How does a small protein hold on to a surface where greasy side chains lie among charged ones? It has to cover the hydrocarbon without leaving a charge stranded away from water. That is the problem posed by this largely helical site on an RNA polymerase sigma factor from Bacillota.

Here is the target: MALSDEELINEILKGNQSAMEVLINRNYKLVYAFVYRNVGTYHTALDLTQESFIKVMKNLKSFKSYKGDFQPWILKIALNVCKDYWKSAYVKHSTVDDSYLDQVYEEENVINYLEKVEERQEIKKAMMLLPEEQREVIILRYYNDLKIKDIASITKINESTVKSRLRLAIGKLKKLLQRRDNSEKNKKTI

And here is our starting minibinder, 65 residues long: MLRRRDEDGGESEELYDRVVERLVREYLRYEFHEQIMRQVREDPNFLDNLDGDSAEDLYDSVVRR

The two are predicted to dock like this:
Amino acid sequence: MALSDEELINEILKGNQSAMEVLINRNYKLVYAFVYRNVGTYHTALDLTQESFIKVMKNLKSFKSYKGDFQPWILKIALNVCKDYWKSAYVKHSTVDDSYLDQVYEEENVINYLEKVEERQEIKKAMMLLPEEQREVIILRYYNDLKIKDIASITKINESTVKSRLRLAIGKLKKLLQRRDNSEKNKKTI
Amino acid sequence: MLRRRDEDGGESEELYDRVVERLVREYLRYEFHEQIMRQVREDPNFLDNLDGDSAEDLYDSVVRR
């Protein structure tokens, strides 16, 4: 069977580059999806995913399997990378045409996903209107299926605060999605 | 050649950080990302891996439940 995360980490710390590549490949989708949901753009998510893995590998000695699972630990690093991004006064651009790449892939997947895509886009747009702290706990709870206790550990807030943030986030999302339904009546004219 | 600042762990940690950063950047070039994203789109579980049932479950929780 495949090596465990702990076994891969031990090999990486011995200098095994192939183990590093296996660990990145195994966790790429998790980190990318988390970062993308947090920051909302393809270009930024690529850059921050790379930064996340650099920090993961630089801090790999700090992971202790007896303190918790590896995936929450990786997500804590990715969250901190996202927080640093939002604090930055500047966003570095390293690609020429991020919108073109998105367009090409979306066109190839258009056929029978349109109804599901529309629902996901509505949620995605509403998510980006949440305060950052509310968006973070929603992602961890609903997309990463983490327990309240793990979310509290990752975000460094207590469990009651996590619960109240989730409640506020759900309430705000409900209002945002209901407003979109009302706007379909289109009473506004130029 | 790389100059040794000292022979203790400080210089070794700095070198390790630079090597790791280079290796991660080299491995995560755009070609790697595009290959992974193609696999995600062609994967029978595509919705579960990137934008899947969790997004739909959240929508149902907010709208229908």
């Amino acid at each position: 069977m495949a090596l465990s995360d702990e076994e891969l980490i031990n090999e990486i710390l011995k200098g095994n580059q192939s183990a590093m590549e296996v660990l990145i490949n195994r966790n790429y989708k998790l980190v990318y999806a988390f970062v993308y949901r947090n920051v909302g753009t393809y270009h930024t998510a690529l850059d921050l995913t790379q930064e996340s893995f650099i920090k993961v590998m630089k801090n790999l000695k700090s992971f202790k399997s007896y303190k918790g699972d590896f995936q929450p630990w990786i997500l804590k690093i990715a969250l901190n990378v996202c927080k640093d991004y939002w604090k930055s006064a500047y966003v570095k651009h390293s690609t020429v045409d991020d919108s073109y790449l998105d367009q090409v892939y979306e066109e190839e997947n258009v056929i029978n996903y349109l109804e599901k895509v529309e629902e996901r886009q509505e949620i995605k747009k509403a998510m980006m209107l949440l305060p950052e702290e509310q968006r973070e706990v929603i992602i961890l709870r609903y997309y990463n299926d983490l327990k309240i206790k793990d979310i509290a550990s990752i975000t460094k807030i207590n469990e009651s605060t996590v619960k109240s943030r989730l409640r506020l986030a759900i309430g705000k999302l409900k209002k945002l999605l209901q407003r979109r339904d009302n706007s379909e009546k289109n009473k506004k004219t130029i | 050649m790389l100059r040794r600042r000292d022979e203790d762990g400080g210089e070794s940690e700095e070198l390790y950080d630079r090597v790791v950063e280079r290796l991660v950047r080299e491995y995560l070039r755009y070609e790697f990302h595009e290959q992974i994203m193609r696999q995600v789109r062609e994967d029978p579980n595509f919705l579960d891996n990137l934008d899947g049932d969790s997004a739909e479950d959240l929508y149902d929780s907010v709208v229908r439940r």

All the structures and binding effects we discuss are computed predictions, and none is a laboratory measurement. Each round makes one or more mutations in the best binder so far, which we call the parent.

## Round 1: Arg5 and Tyr30

We begin with leucine in place of Arg5, a loop residue with no lasting target contact, and arginine in place of Tyr30, which rests on target Leu46 from the binder's first helix.

Predicted affinity rises sharply, and both mutations carry forward. The binder shifts its position, and Arg30 forms a salt bridge with target Glu21, while Leu5 finds no steady partner. The new charge pair is a plausible cause, though we cannot separate the two mutations.

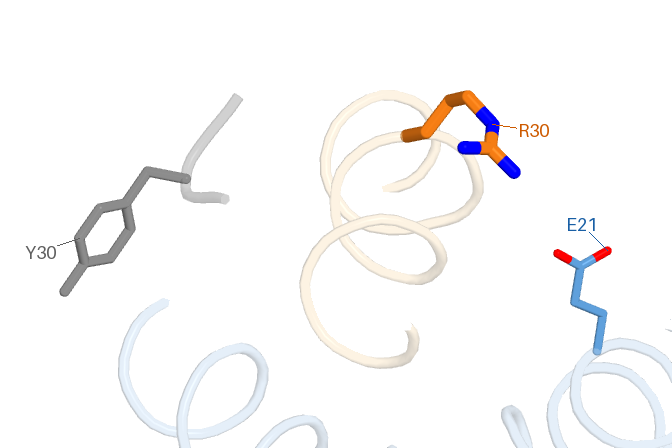
Arginine (orange) in place of Tyr30 (gray) beside target Glu21 (blue), with the old binder overlaid on the new pose. In every panel, a dashed line is a polar contact in that particular model; only those that persist from model to model count as bonds in the text.

## Round 2: Ser54

Next comes aspartate in place of Ser54, which lies against target Tyr143 from the third helix.

Predicted binding is improved, and this becomes the parent. Asp54 touches the same tyrosine, and binder Tyr59 gains contact with target Ile123. The local contacts do not explain the improvement.

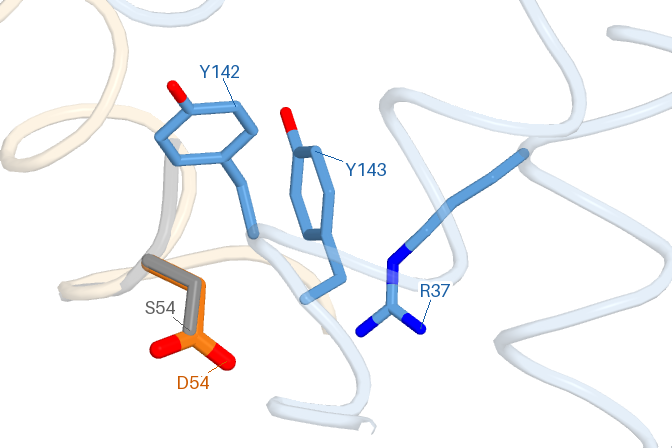
Aspartate in place of Ser54, with target Arg37, Tyr142 and Tyr143.

## Round 3: Glu21 and Leu23

In the first helix we try glutamine in place of the binder's own Glu21 and threonine in place of Leu23. The glutamate leans on target Ile54 and pairs with Lys58; the leucine meets target Gln17 and Met20.

The pair is predicted to weaken binding greatly, so the parent stays. No reliable bound arrangement emerges. Losing a salt bridge, losing hydrophobic surface, or both could be responsible.

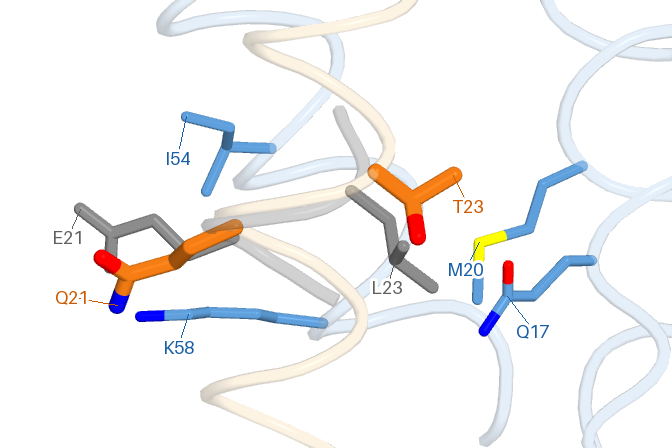
Glutamine in place of Glu21 and threonine in place of Leu23, with target Gln17, Met20, Ile54 and Lys58.

## Round 4: Ala55

Now consider glutamine in place of Ala55, a third-helix residue that only grazes target Arg120, Ile123 and Tyr143.

This mutation is expected to hurt, and we leave it behind. Gln55 actually makes fuller contact with target Arg120 and Tyr143. Perhaps that cannot repay the cost of confining a longer, polar side chain.

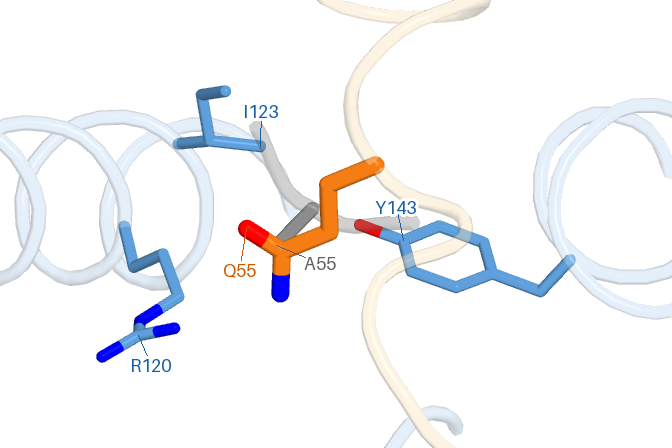
Glutamine in place of Ala55, among target Arg120, Ile123 and Tyr143.

## Round 5: Glu21 and Asp48

Here we have lysine in place of Glu21, the partner of target Lys58, and isoleucine in place of Asp48, which touches target Arg120 and hydrogen-bonds to Gln121 from the second helix.

Predicted affinity falls steeply, and neither mutation is kept. The binder cannot be placed with confidence. Lysine would set one positive charge against another, a likely penalty, although the loss of Asp48 may contribute.

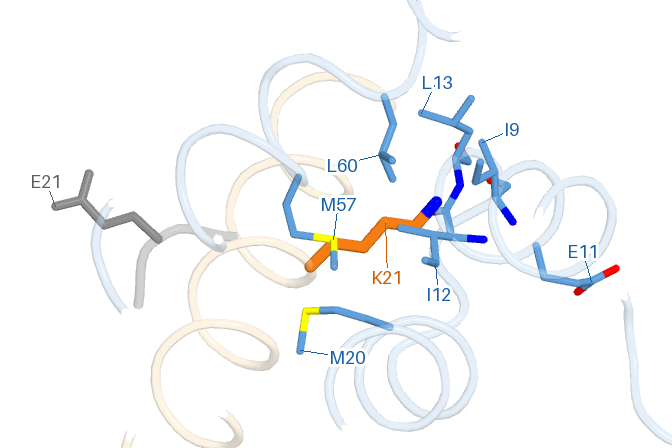
Lysine in place of Glu21, overlaid on the parent's pose, with target residues including Met20, Met57 and Leu60.

## Round 6: Phe32 and Ala55

This round combines isoleucine in place of Phe32, whose first-helix ring lies against target Asn25 and Tyr28, with asparagine in place of Ala55, lightly touching target Arg120, Ile123 and Tyr143.

The variant badly underperforms the parent in silico. Ile32 keeps target Tyr28 but loses Asn25, while Asn55 hydrogen-bonds to target Tyr143. The missing ring or the added polar bulk could be at fault.

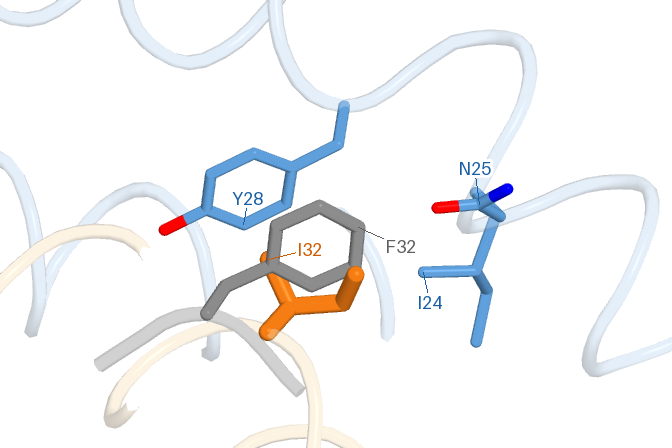
Isoleucine in place of Phe32, with target Ile24, Asn25 and Tyr28.

## Round 7: Val24 and Ala55

What about tryptophan in place of Val24, together with leucine in place of Ala55? From the first helix, the valine nestles among target Met20, Ile24, Phe53, Ile54 and Met57. The alanine brushes target Arg120, Ile123 and Tyr143.

Predicted binding is greatly reduced, and the parent stands. Trp24 reaches target Gln17 and Glu21 but gives up Phe53 and Ile54, while Leu55 presses on the alanine's neighbours. The indole may be too large for the valine's niche, but either mutation could carry the cost.

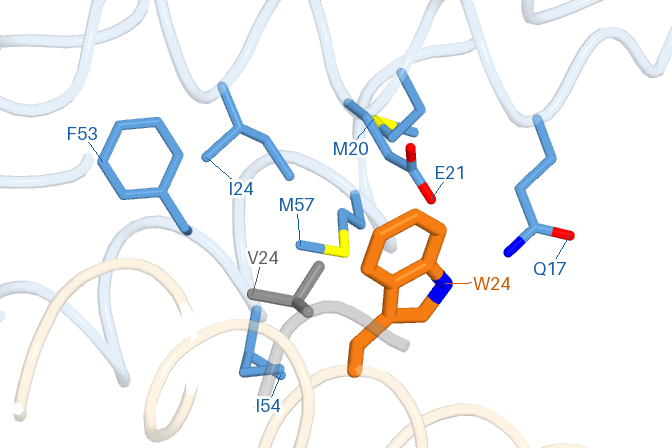
Tryptophan in place of Val24, with target Gln17, Met20, Glu21, Ile24, Phe53, Ile54 and Met57.

## Round 8: Phe32

We return to the ring beside target Asn25 and Tyr28, with arginine in place of Phe32.

By itself, this is predicted to weaken binding severely, and we drop it. Arg32 hydrogen-bonds to target Asn25 and still touches Tyr28, but binder Arg30 loses its salt bridge. A flexible, charged side chain seems a poor substitute for an aromatic face here.

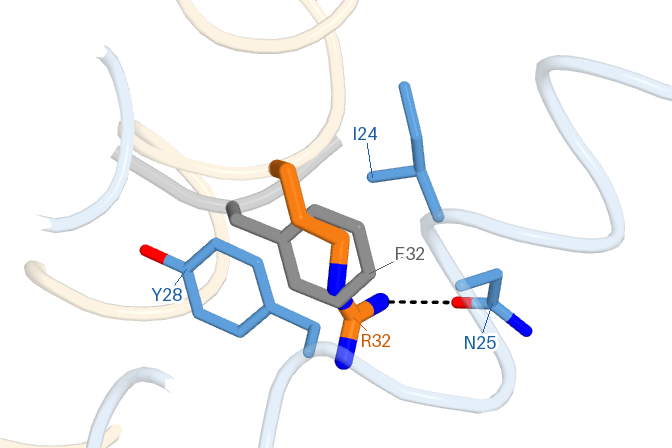
Arginine in place of Phe32, near target Ile24, Asn25 and Tyr28.

## Round 9: Leu58

In the third helix we put isoleucine in place of Leu58, which sits against target Ile123, Tyr142 and Tyr143.

Predicted affinity falls, so leucine stays. Ile58 holds both tyrosines but loses target Ile123. These side chains are isomers, which points to shape: branching nearer the backbone probably fills this space less well.

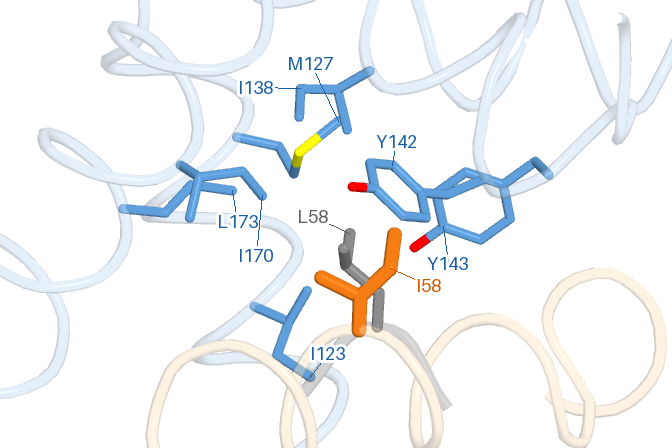
Isoleucine in place of Leu58, with target residues including Ile123, Tyr142 and Tyr143.

## Round 10: Phe32 and Val62

Again we try isoleucine in place of Phe32, next to target Asn25 and Tyr28, now with leucine in place of Val62, which meets target Leu173, Lys174 and Leu177 from the third helix.

The combination is expected to hurt considerably and is set aside. Both positions keep their partners, and Leu62 adds target Ile170, yet the binder's Arg30 salt bridge and Asp48 hydrogen bond disappear. Removing the ring is again a suspect, although the larger leucine may share the blame.

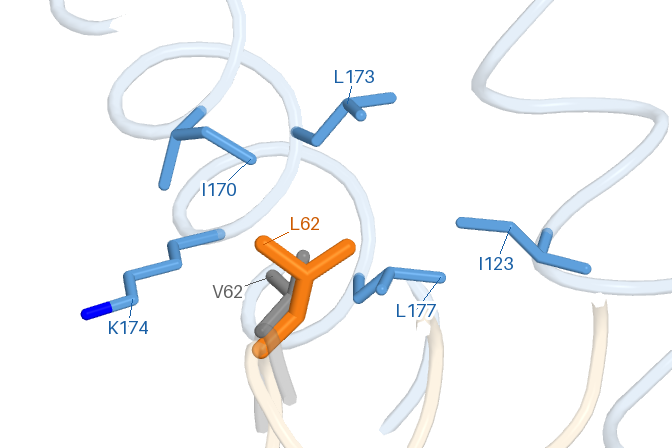
Leucine in place of Val62, with target Ile123, Ile170, Leu173, Lys174 and Leu177.

## Round 11: Tyr59

Take asparagine in place of Tyr59, a third-helix residue that spans target Glu119, Ile123 and Leu177.

Predicted binding is much reduced, and we keep the tyrosine. Asn59 hydrogen-bonds to target Glu119 and touches Ile123, but no longer reaches Leu177. The new bond apparently cannot replace the ring's broad coverage.

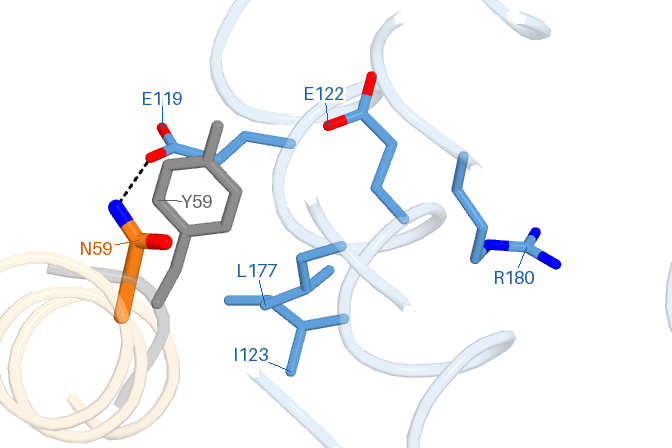
Asparagine in place of Tyr59, with target Glu119, Glu122, Ile123, Leu177 and Arg180.

## Round 12: Tyr59 again

Facing the same target Glu119, Ile123 and Leu177, we try phenylalanine in place of Tyr59, removing the hydroxyl.

This variant underperforms in silico by a wide margin, and the parent remains. Phe59 makes only glancing contact with target Ile123. The hydroxyl may help seat the ring at a partly polar edge, although no hydrogen bond from it to the target appears in the parent.

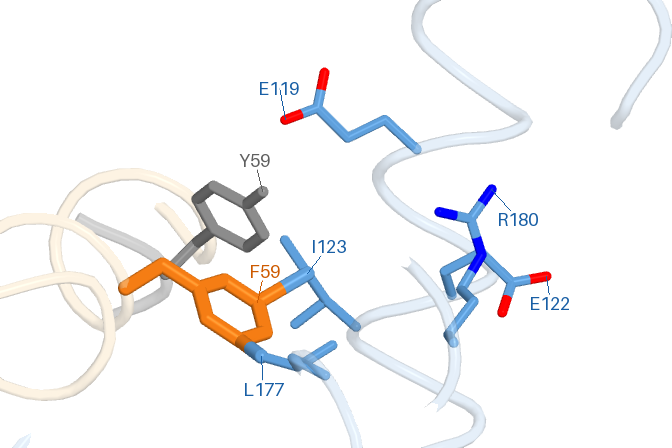
Phenylalanine in place of Tyr59, with target Glu119, Glu122, Ile123, Leu177 and Arg180.

## Round 13: Leu58 and Val62

Next we pair alanine in place of Leu58 with serine in place of Val62. The leucine covers target Ile123, Tyr142 and Tyr143, and the valine covers target Leu173, Lys174 and Leu177.

Predicted affinity falls a long way, and both mutations are discarded. There is no trustworthy complex to inspect. Together they probably strip too much hydrocarbon from the third helix's binding face.

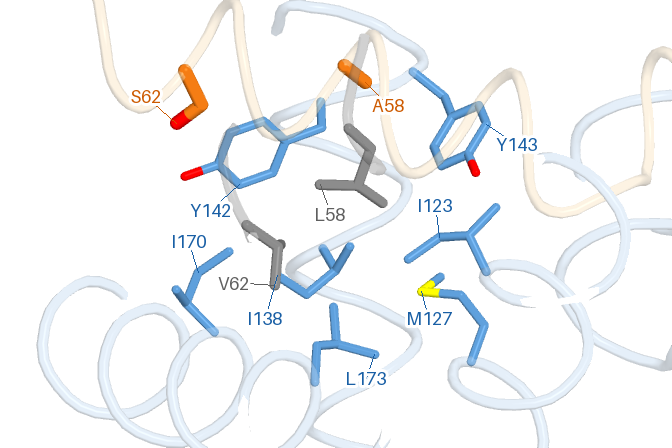
Alanine in place of Leu58 and serine in place of Val62, overlaid on the parent's pose, with target residues including Ile123, Tyr142, Tyr143 and Leu173.

## Round 14: Phe32 and Asp51

Now we have glutamine in place of Phe32, beside target Asn25 and Tyr28, and phenylalanine in place of Asp51, a second-helix residue that pairs with target Arg37 and touches Tyr143.

Predicted binding is reduced, so neither carries forward. Gln32 hydrogen-bonds to target Tyr28 and the backbone of Leu46, and Phe51 settles against target Tyr36, Arg37, Lys124 and Met127. These gains may fail to offset the lost Phe32 ring and the salt bridges from binder Arg30 and Asp51.

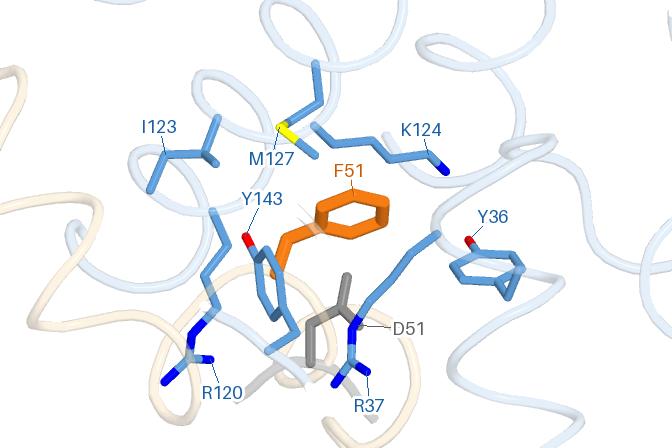
Phenylalanine in place of Asp51, with target residues including Tyr36, Arg37, Lys124, Met127 and Tyr143.

## Round 15: Arg65

At the binder's C-terminus we put glutamate in place of Arg65, whose backbone hydrogen-bonds to target Lys174.

Predicted binding is essentially unchanged, and we retain the parent. Glu65 just skims that lysine. Since the original contact uses the backbone, side-chain charge probably matters little here.

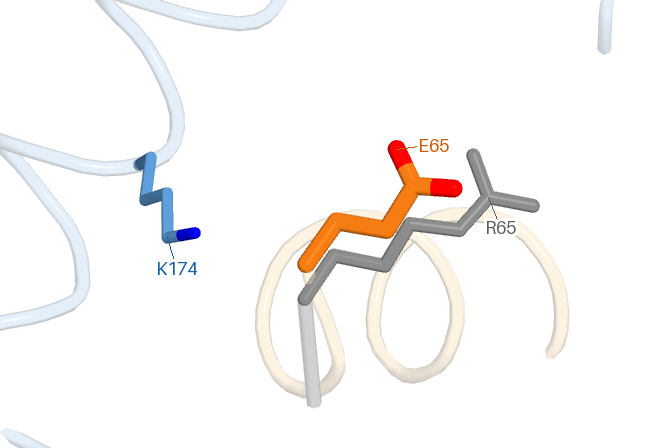
Glutamate in place of Arg65, beside target Lys174.

## Round 16: Glu21

Consider isoleucine in place of the binder's Glu21, which lies on target Ile54 and forms a salt bridge with Lys58.

The mutation is expected to hurt greatly and is not kept. The binder's placement becomes uncertain, as it does in the variants carrying glutamine or lysine here. This time the position changes alone, strengthening the inference that its negative charge matters.

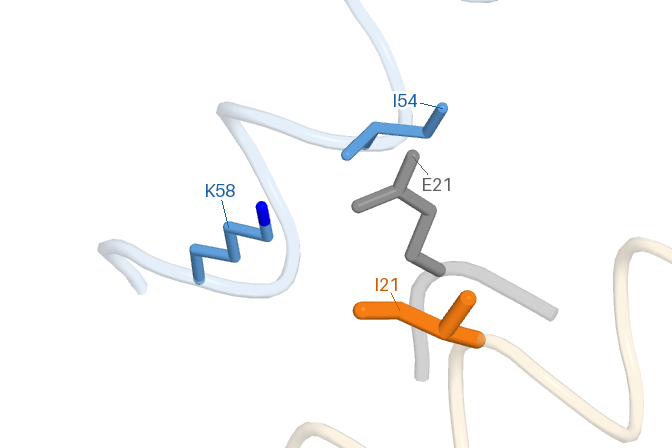
Isoleucine in place of Glu21, overlaid on the parent's pose, with target Ile54 and Lys58.

## Round 17: Arg3 and Ser61

We try proline in place of Arg3, in the opening loop, and leucine in place of Ser61, in the third helix. Neither original residue has a steady target contact.

The pair is predicted to strengthen binding, and both are kept. Leu61 rests on target Tyr142. Pro3 only brushes target Leu13 and Gly15, but its loop gains contacts, including a backbone hydrogen bond between binder Leu5 and target Leu13. A longer hydrophobic face, a better-seated loop, or both may explain the gain.

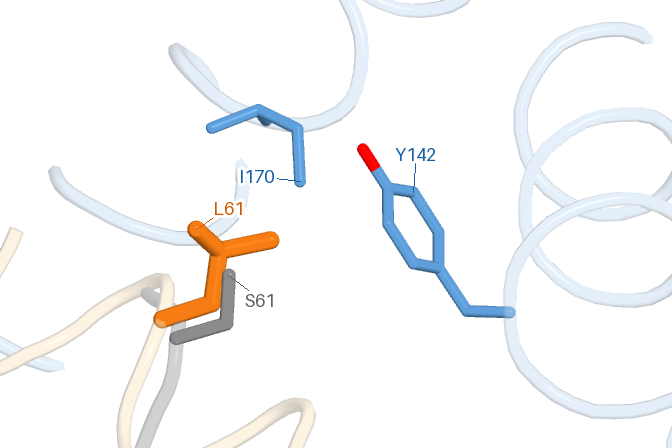
Leucine in place of Ser61, with target Tyr142 and Ile170.

## What this target asks of a binder

That last variant is our best, far outperforming the start in silico. It carries Pro3, Leu5, Arg30, Asp54 and Leu61.

Here is its sequence: MLPRLDEDGGESEELYDRVVERLVREYLRREFHEQIMRQVREDPNFLDNLDGDDAEDLYDLVVRR

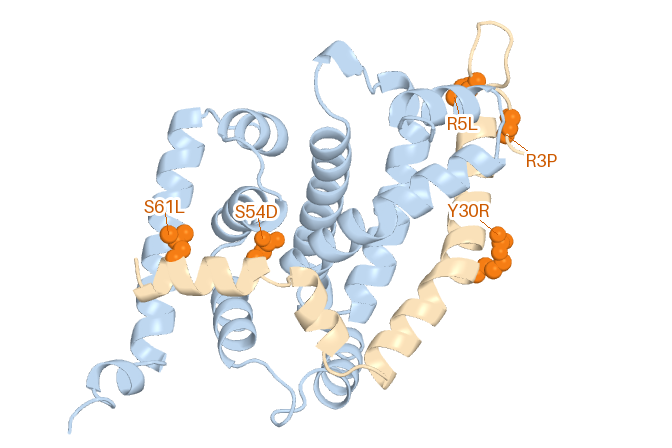
The final complex, with the target pale blue, the binder pale orange and the side chains that differ from the start as orange spheres.

On the binder's first helix, the predictions favor hydrophobic packing flanked by matched charges. They want glutamate at 21 facing target Lys58, and phenylalanine at 32 against target Asn25 and Tyr28. Paired mutations also suggest a compact valine at 24 and an arginine at 30 facing target Glu21.

On the third helix, they favor aspartate at 54, a small alanine at 55, leucine at 58 against target Ile123, Tyr142 and Tyr143, and tyrosine, hydroxyl included, at 59. Leucine at 61, valine at 62 and the loop's proline and leucine belong to the favored combination, though none is tested alone. The charge at 65 seems unimportant.

The predictions argue against removing the binder's charge at 21, replacing its aromatic residues at 32 and 59, enlarging 55, or trimming 58 and 62 together. On this surface, an added hydrogen bond or extra contact is not expected to make up for losing a side chain that already fits in shape and charge.